# Side-chain replacements in a minibinder for an archaeal KaiC-like protein

The target was a KaiC-like domain-containing protein from Archaea.

Target sequence: MNLKIEDELKKLPKDFIVLTIVPSEHYSETNLKLLDFLIKKGNGTYITINKPYNSLIKNLKEKGLSLDNLYFIDCITKELRESTLGENCSFIESPQDLTGVAIALDSIFKKDDHNFIYLDSIDTLGIYNDSEKLIKFFHFLTGKIKLHNLSGAIIGVHEETDKKVISKLTQFCDKVIDLT

Starting binder: MRIIKIRVYLNDDGNLIAIITDYDEDTGEEIIETIEVETDIENPPDDPFDVYKKIEDKLMKIIDGLNLLIDRTDAYEDEDGKAIIDLIRIKKDN

Predicted starting complex, target first:
């Protein structure tokens, strides 16, 4: 793979919805580069399905990323029966509760000064939801991002993501960055 | 600490019911308010996502009027197949 994600990100327009498909061995590096790029756009929301909020913020701080502009939607901490103590985070009862994610997002959209939504990740959300349910949710999500003139990024691990979901997301998104 | 819970569903007439519970953990005081909002929904869906799409604007007005940032959500079908949406705000300051 010779494609550098930083170069592809620089080509994006002001408002975009980008789908990033990554090999499993490059997921962690790509995730950090995507987030670093996004937080420079202003305030945003990080939707985490596979990383409990407390572990995620610890890791991001260790990597030197500023959390001042971030709000979180955590879909997994309650499912793992871990402590839901945290500020700037909405906790969803289960990663199967895409309605709860939608409601949390809509309440955030009513607040001013929001610039991006980042979803991490398609493949982990697919563990808990069938493809038709995911496609319906992603259609709703991308529509809301466009309606509110935000930017969006969705990451998926190539080896673990349903091809049907990738195909539909390609139609919903403005750009696909395929690092496979 | 105060806990504000909003339970939302569509009744048999298709109207939006919001039960707002404001609980003060320090004093044990509990205030319950029920709001009914008329809709034009005749056959409420069973799926919480489909219910939310139908009531989105009305629910957001209630949340905005209460100046709530939602800390926890749970949207599900109960034992009777009825769509329930639970929203929780946890306040540490008065």
């Amino acid at each position: 793979m010779n494609l550098k994600i930083e170069d592809e990100l620089k080509k994006l327009p002001k408002d975009f919805i980008v789908l990033t498909i990554v090999p499993s061995e490059h997921y962690s590096e790509t995730n950090l580069k995507l987030l670093d790029f996004l937080i420079k756009k202003g305030n945003g929301t990080y939707i985490t399905i596979n990383k409990p909020y407390n572990s995620l913020i610890k890791n991001l701080k260790e990597k030197g990323l500023s959390l001042d502009n971030l709000y979180f939607i955590d879909c997994i901490t309650k499912e793992l029966r871990e402590s839901t103590l945290g500020e700037n985070c909405s906790f969803i009862e289960s990663p199967q509760d895409l309605t709860g994610v939608a409601i949390a997002l809509d309440s955030i959209f009513k607040k001013d000064d929001h610039n991006f939504i980042y979803l991490d990740s398609i493949d982990t959300l697919g563990i808990y939801n069938d493809s038709e349910k995911l496609i319906k949710f992603f259609h709703f999500l991308t529509g809301k991002i466009k309606l509110h003139n935000l930017s969006g990024a969705i990451i998926g691990v190539h080896e673990e993501t349903d091809k049907k979901v990738i195909s539909k997301l390609t139609q919903f998104c403005d750009k696909v960055i395929d690092l496979t | 600490m105060r806990i504000i819970k909003i339970r939302v569903y569509l009744n048999d007439d298709g109207n939006l019911i919001a039960i707002i519970t404001d609980y003060d953990e320090d004093t044990g005081e509990e205030i319950i308010e029920t709001i009914e909002v008329e809709t034009d929904i005749e056959n409420p869906p069973d799926d919480p996502f489909d219910v939310y799409k139908k009531i989105e604007d009305k629910l957001m007005k209630i949340i905005d009027g209460l100046n709530l940032l939602i800390d926890r959500t749970d949207a599900y079908e109960d034992e009777d197949g009825k769509a329930i949406i639970d929203l929780i705000r946890i306040k540490k300051d008065n």

All structures and outcomes here came from computed predictions, not from measurements of binding.

## 1. M60L and D71E

M60, in binder helix 1, rested against target D106 and K110, while D71, in binder strand 4, paired its backbone with target F91. Replacing them was predicted to be damaging, so the starting binder remained the running best. E71 kept the pairing, but L60 no longer reached target K110, and binder I70 lost its backbone hydrogen bond to target S90. Leucine's shorter reach may have mattered, though neither replacement was tested alone.

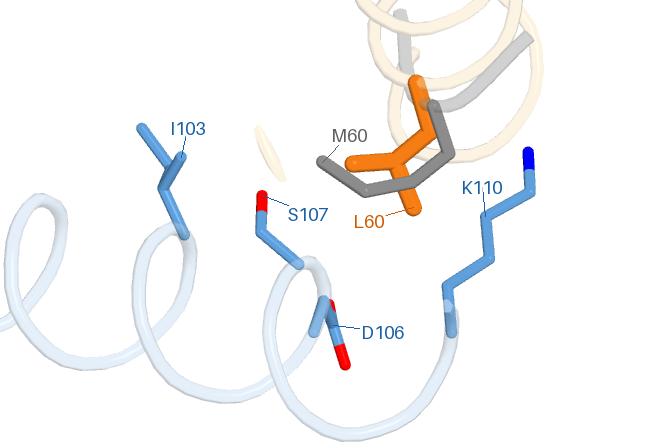
M60L, with the old side chain gray, the new one orange, and target I103, D106, S107 and K110 blue. The close-ups each come from a single predicted structure, whose polar contacts are dashed; only those that persist from model to model count as bonds in the text.

## 2. D74Y

On binder strand 4, D74 touched target E93 and lay near target D97, acid beside acid. Tyrosine made the candidate less likely to bind, by the model, and was dropped. Y74 still touched E93, but hydrogen bonds from binder R72 to target T84 and from the binder T73 backbone to target F91 disappeared. The ring perhaps disturbed the strand enough to outweigh any relief from charge repulsion.

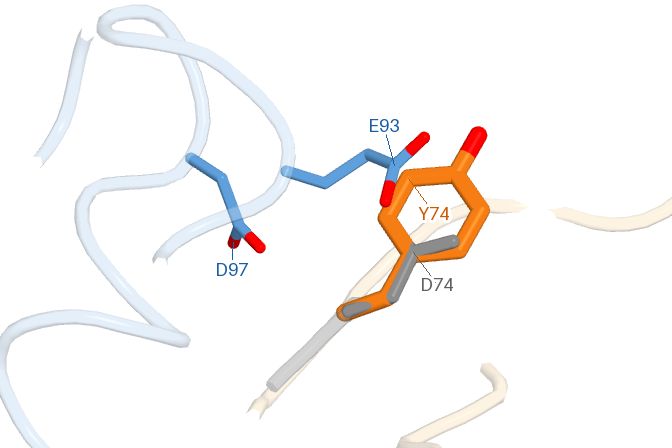
D74Y beside target E93 and D97.

## 3. T73V

Binder T73 paired its backbone with target F91 and E93, its side chain lying against target I92 and G100. Valine was predicted to be advantageous and entered the running best. It kept those contacts and added target I103, while binder Y52 reached target F140. Exchanging a hydroxyl for a methyl probably suited this nonpolar patch while preserving the branched shape that strands favor.

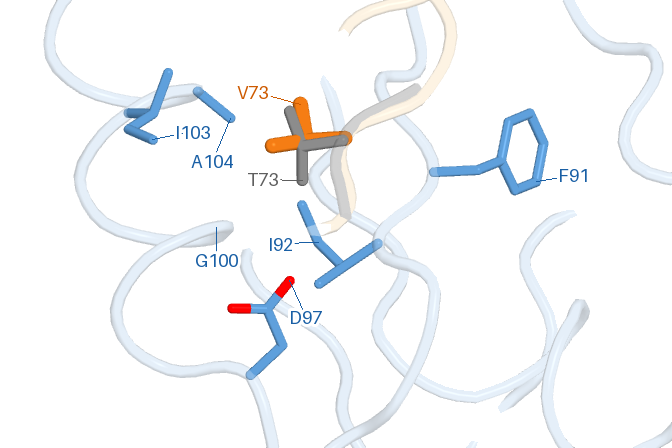
T73V among target F91, I92, G100 and I103.

## 4. P48D, E56T and M60D

Along binder helix 1, P48 touched target T99, E56 lay against target D106 and formed a salt bridge with target K144, and M60 met target D106 and K110. The candidate was far less likely to bind, by the model, and was set aside. No reliable docked arrangement emerged. Aspartate at 60 may have been repelled by D106, but its share could not be separated.

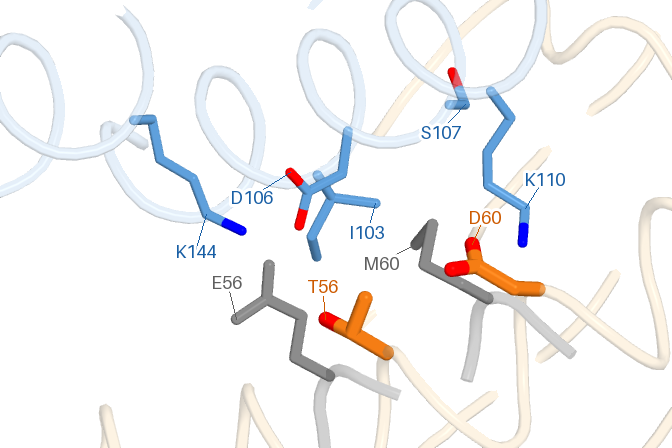
M60D and E56T overlaid on the earlier pose, near target D106, K110 and K144.

## 5. L69K and D74R

Binder loop residue L69 only grazed target K111, and D74 still faced the acidic target residues E93 and D97. By the model, this candidate was more likely to bind, and it became the running best. K69 lay against target Y71 and E87 and hydrogen-bonded to the target backbone at G86 and C89, while R74 touched E93. Either the new loop anchor or the better charge match could have supplied the gain.

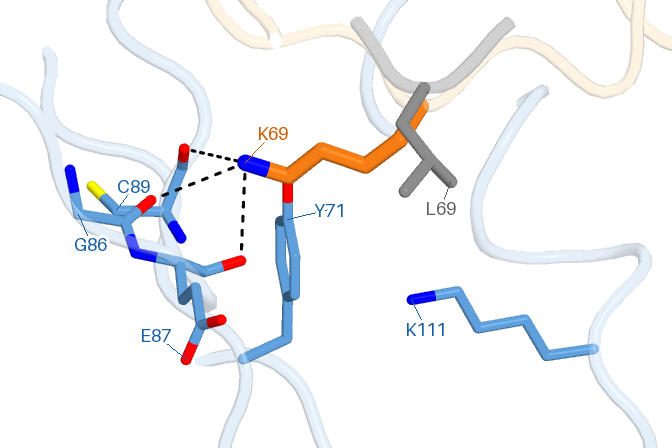
L69K with target Y71, G86, E87, C89 and K111.

## 6. Y23K and A75S

Y23, in binder strand 2, had no lasting target contact; A75, in strand 4, touched target T99 and bonded through its backbone to target D97. The pair was predicted to be tolerated, with no clear gain, and was not kept. K23 stayed off the interface. S75 added a side-chain hydrogen bond to D97, perhaps worth little more than the bonds to water it displaced.

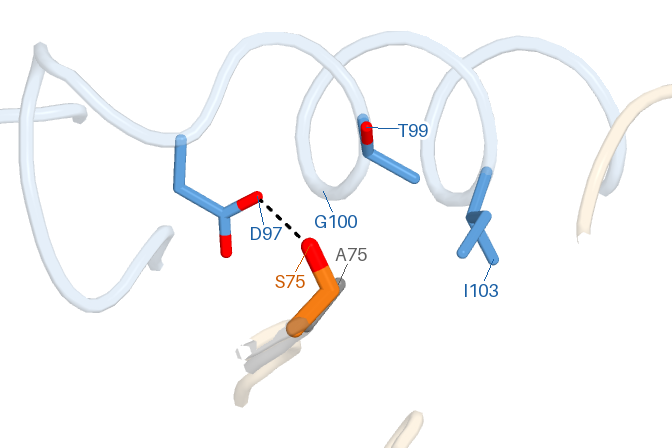
A75S near target D97 and T99.

## 7. N43D

N43 occupied a binder loop without a regular partner on the target. Aspartate left the candidate about as likely to bind, by the model, and the running best stood. D43 found no partner either, which probably explained the indifference.

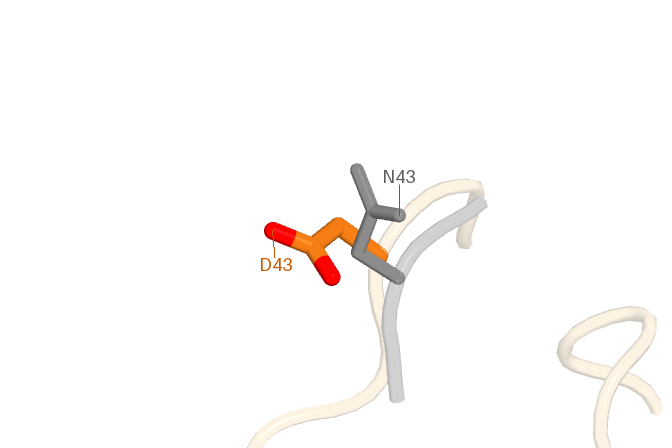
N43D, with no target residue near enough to draw.

## 8. R72K, V73P and I90E

Binder R72 touched target K78 and formed a salt bridge with target E93, V73 paired with target F91 and E93, and I90, in binder strand 5, rested on target L85. The combination was predicted to be severely damaging and was discarded. P73 retained nonpolar packing but lost the backbone pairing, K72 made only glancing contacts, and E90 left L85. Proline lacks the amide hydrogen that pairing needs, making it a plausible, though unisolated, cause.

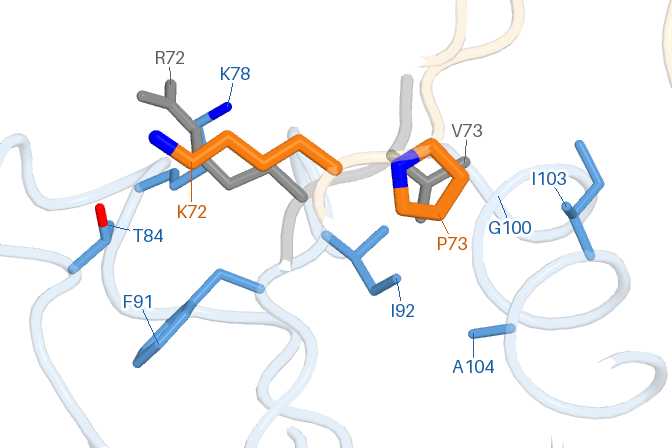
V73P and R72K with target K78, F91, I92 and I103.

## 9. D71L, I85K and K92M

Binder D71 paired with target F91, I85 in strand 5 met target I103, and loop residue K92 touched target L85. By the model, the replacements left the binder much less likely to bind, and none was retained. The complex was too uncertain for contacts to be read. A lysine charge beside nonpolar I103 was one possible cost.

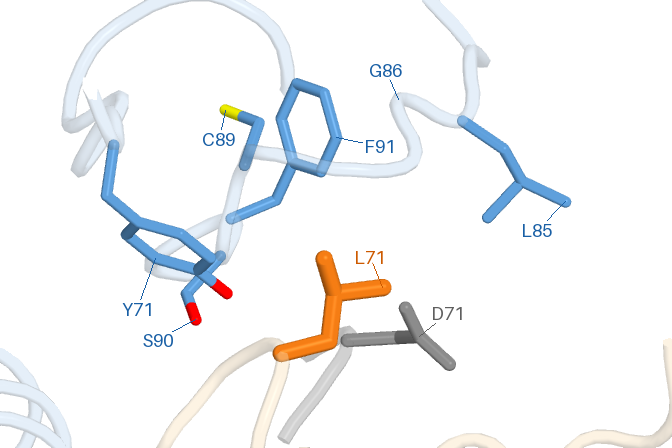
D71L overlaid on the earlier pose, near target L85, S90 and F91.

## 10. P48Y, F49Q and A75I

These binder positions surrounded target T99: P48 brushed it, F49 lay against it and target K136 and F140, and A75 touched it while bonding to target D97. The set was predicted to be strongly damaging, leaving the running best unchanged. The binder could not be placed with confidence. Losing the aromatic packing at 49 or crowding position 75 might have been responsible.

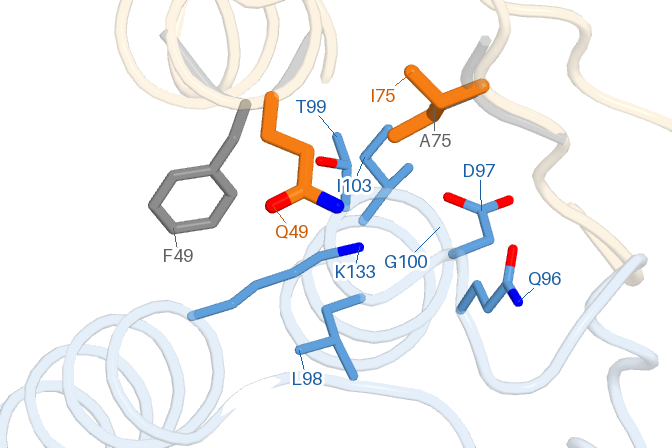
F49Q and A75I superimposed on the earlier pose, beside target D97, L98 and T99.

## 11. K53Q, E56A and A75S

In binder helix 1, K53 had no consistent contact, while E56 bridged to target K144 but pressed against acidic target D106. Binder A75 met target D97 and T99. Together the replacements were predicted to be advantageous and were carried forward. Q53 grazed target F140, A56 shed the salt bridge along with the repulsion, and the S75 hydroxyl bonded to D97. Since A75S had brought no clear gain alongside Y23K, the helix changes seemed likelier contributors, possibly by easing repulsion.

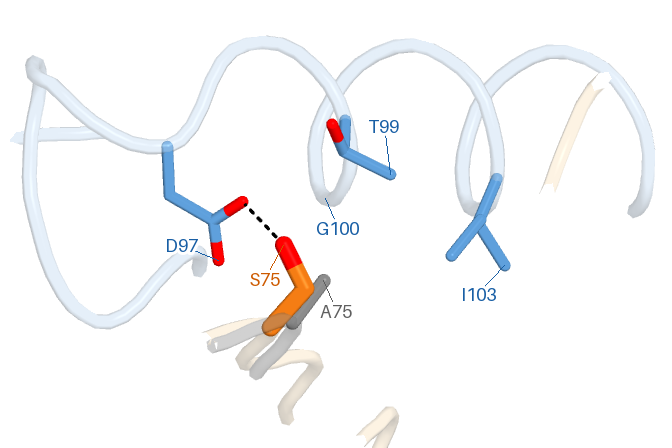
A75S with target D97, T99, G100 and I103.

## 12. V73Y, S75K and I85V

Binder V73 fitted against target I92, G100 and I103, S75 bonded to target D97, and binder I85 also touched I103. This candidate was rejected as far less likely to bind, by the model. It yielded no trustworthy placement. Large side chains at 73 and 75 may have lacked room where the strand ran close to the target helix.

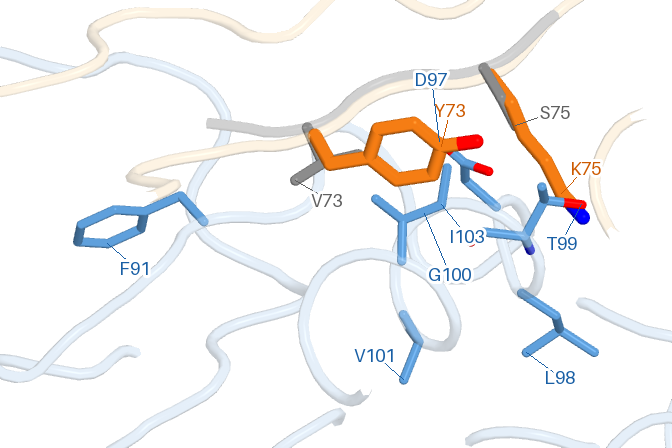
V73Y and S75K laid over the earlier pose, with target F91, D97, G100 and I103.

## 13. D93N

Binder loop residue D93 made no persistent contact with the target. Asparagine was predicted to be tolerated, without benefit, and was not adopted. N93 likewise stayed clear, and a new contact between binder M1 and target E82 apparently added little.

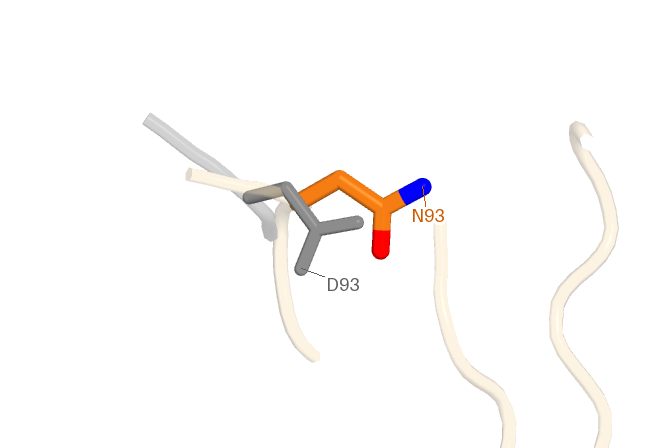
D93N, with no target residue within drawing range.

## 14. T21I, E42K and A83L

Binder T21 in strand 2, E42 in a loop and A83 in strand 5 all lacked stable target contacts. The resulting candidate was more likely to bind, by the model, and took over as the running best. L83 merely brushed target T99, and the others stayed away. Elsewhere, binder D47 gained a salt bridge to target K136, and binder F49 reached target L98 and F137 while losing its backbone bond to T99. The replaced residues' own contacts did not explain the gain, which may have been indirect.

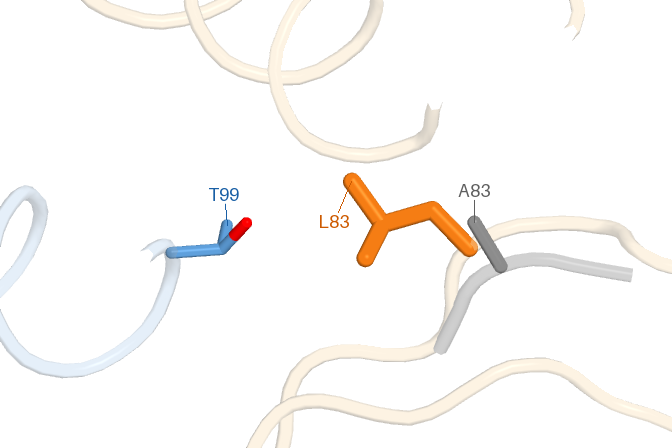
A83L beside target T99.

## 15. Y52A, K69Y and I90Y

Y52, in binder helix 1, covered target T99, A102 and I103 and hydrogen-bonded to target D106. Binder K69 held the target backbone at G86 and C89, and binder I90 touched target L85. Predicted to be highly damaging, these replacements went no further. A52 kept only I103, Y69 lost the loop's hold, and Y90 stayed on L85; the salt bridges to target K136 also vanished. Weakening the helix and loop anchors together probably accounted for the drop.

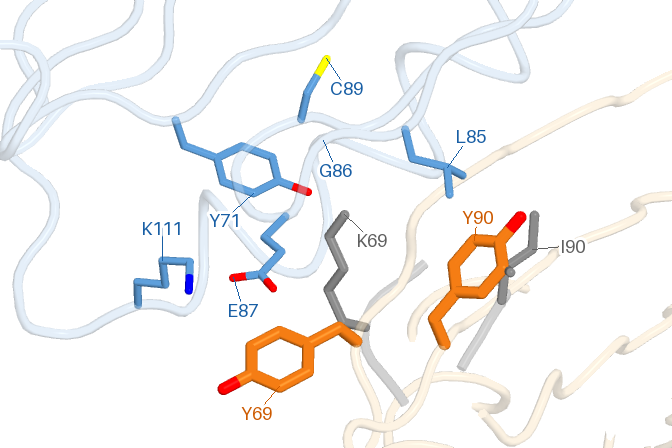
K69Y and I90Y with target Y71, L85, G86, E87 and C89.

## 16. I70G

I70, in the binder loop before strand 4, bonded through its backbone to target S90. Glycine was predicted to be damaging, so isoleucine stayed. G70 only skimmed the target, and neighboring K69 lost its hydrogen bonds to target G86 and C89. Added flexibility likely loosened a loop whose shape had positioned those bonds.

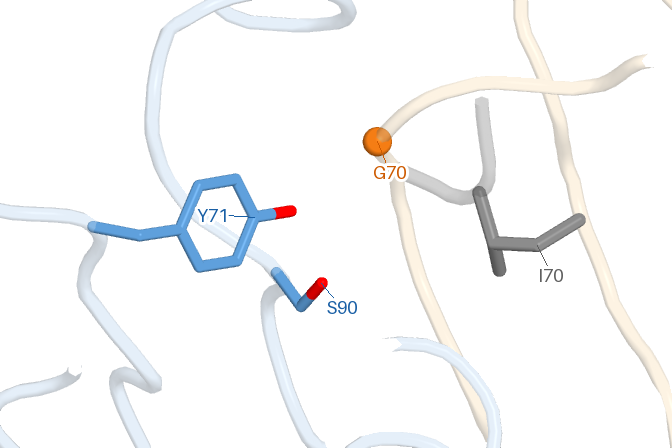
I70G near target Y71 and S90.

## 17. P48Y, D50E and Y52E

Binder P48 grazed target T99, D50 formed a salt bridge with target K136, and Y52 met target T99, A102, I103 and D106. By the model, the candidate was much less likely to bind, and the running best was retained. Y48 took over the former contacts of Y52, E50 kept its bridge, and E52 lay against target D106 and F140, bridging to target K144. This suggested a shifted helix with an unfavorable acid beside D106, though no replacement was isolated.

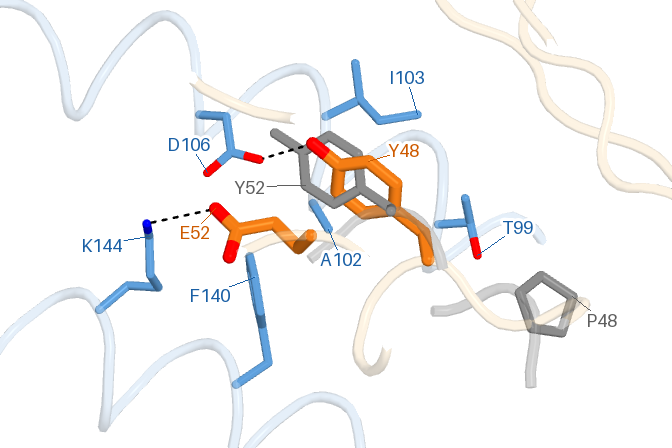
Y52E and P48Y, with the old binder laid onto the new pose, near target T99, I103, D106, F140 and K144.

## What the predictions favored

Candidate 14 was the overall best, far more likely to bind than the start, by the model. It carried T21I, E42K, K53Q, E56A, L69K, T73V, D74R, A75S and A83L.

Final binder: MRIIKIRVYLNDDGNLIAIIIDYDEDTGEEIIETIEVETDIKNPPDDPFDVYQKIADKLMKIIDGLNLKIDRVRSYEDEDGKLIIDLIRIKKDN

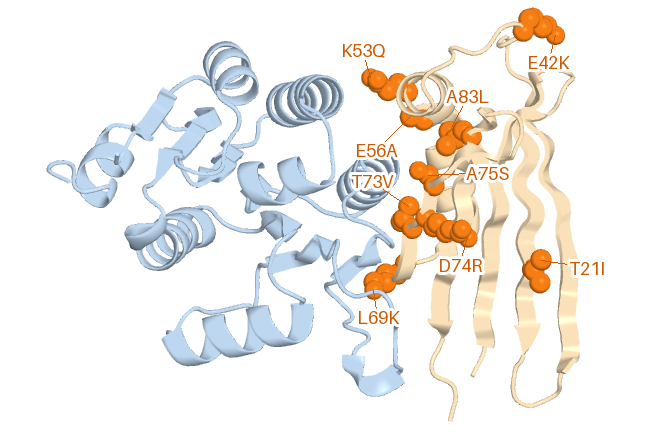
The final complex, with the target pale blue, the binder pale orange, and side chains differing from the start as orange spheres.

The predictions favored a binder strand pairing through positions 71 and 73 with target F91 and E93. Compact, nonpolar valine at 73, facing target I92, G100 and I103, had the clearest support. Grouped replacements also pointed to lysine at binder 69 for the target backbone at G86 and C89, arginine at 74 beside target E93, a small residue at 75, and nonpolar I85 against target I103. On the binder helix, the favored pattern was aromatic F49 and Y52, acids at or just before its start near target K136, and methionine at 60.

The predictions disfavored glycine at binder 70 and tyrosine at 74. Less certainly, because these came in combinations, they argued against proline at 73, bulk at 73 or 75, loss of the helix aromatics, and acidic side chains facing target D106.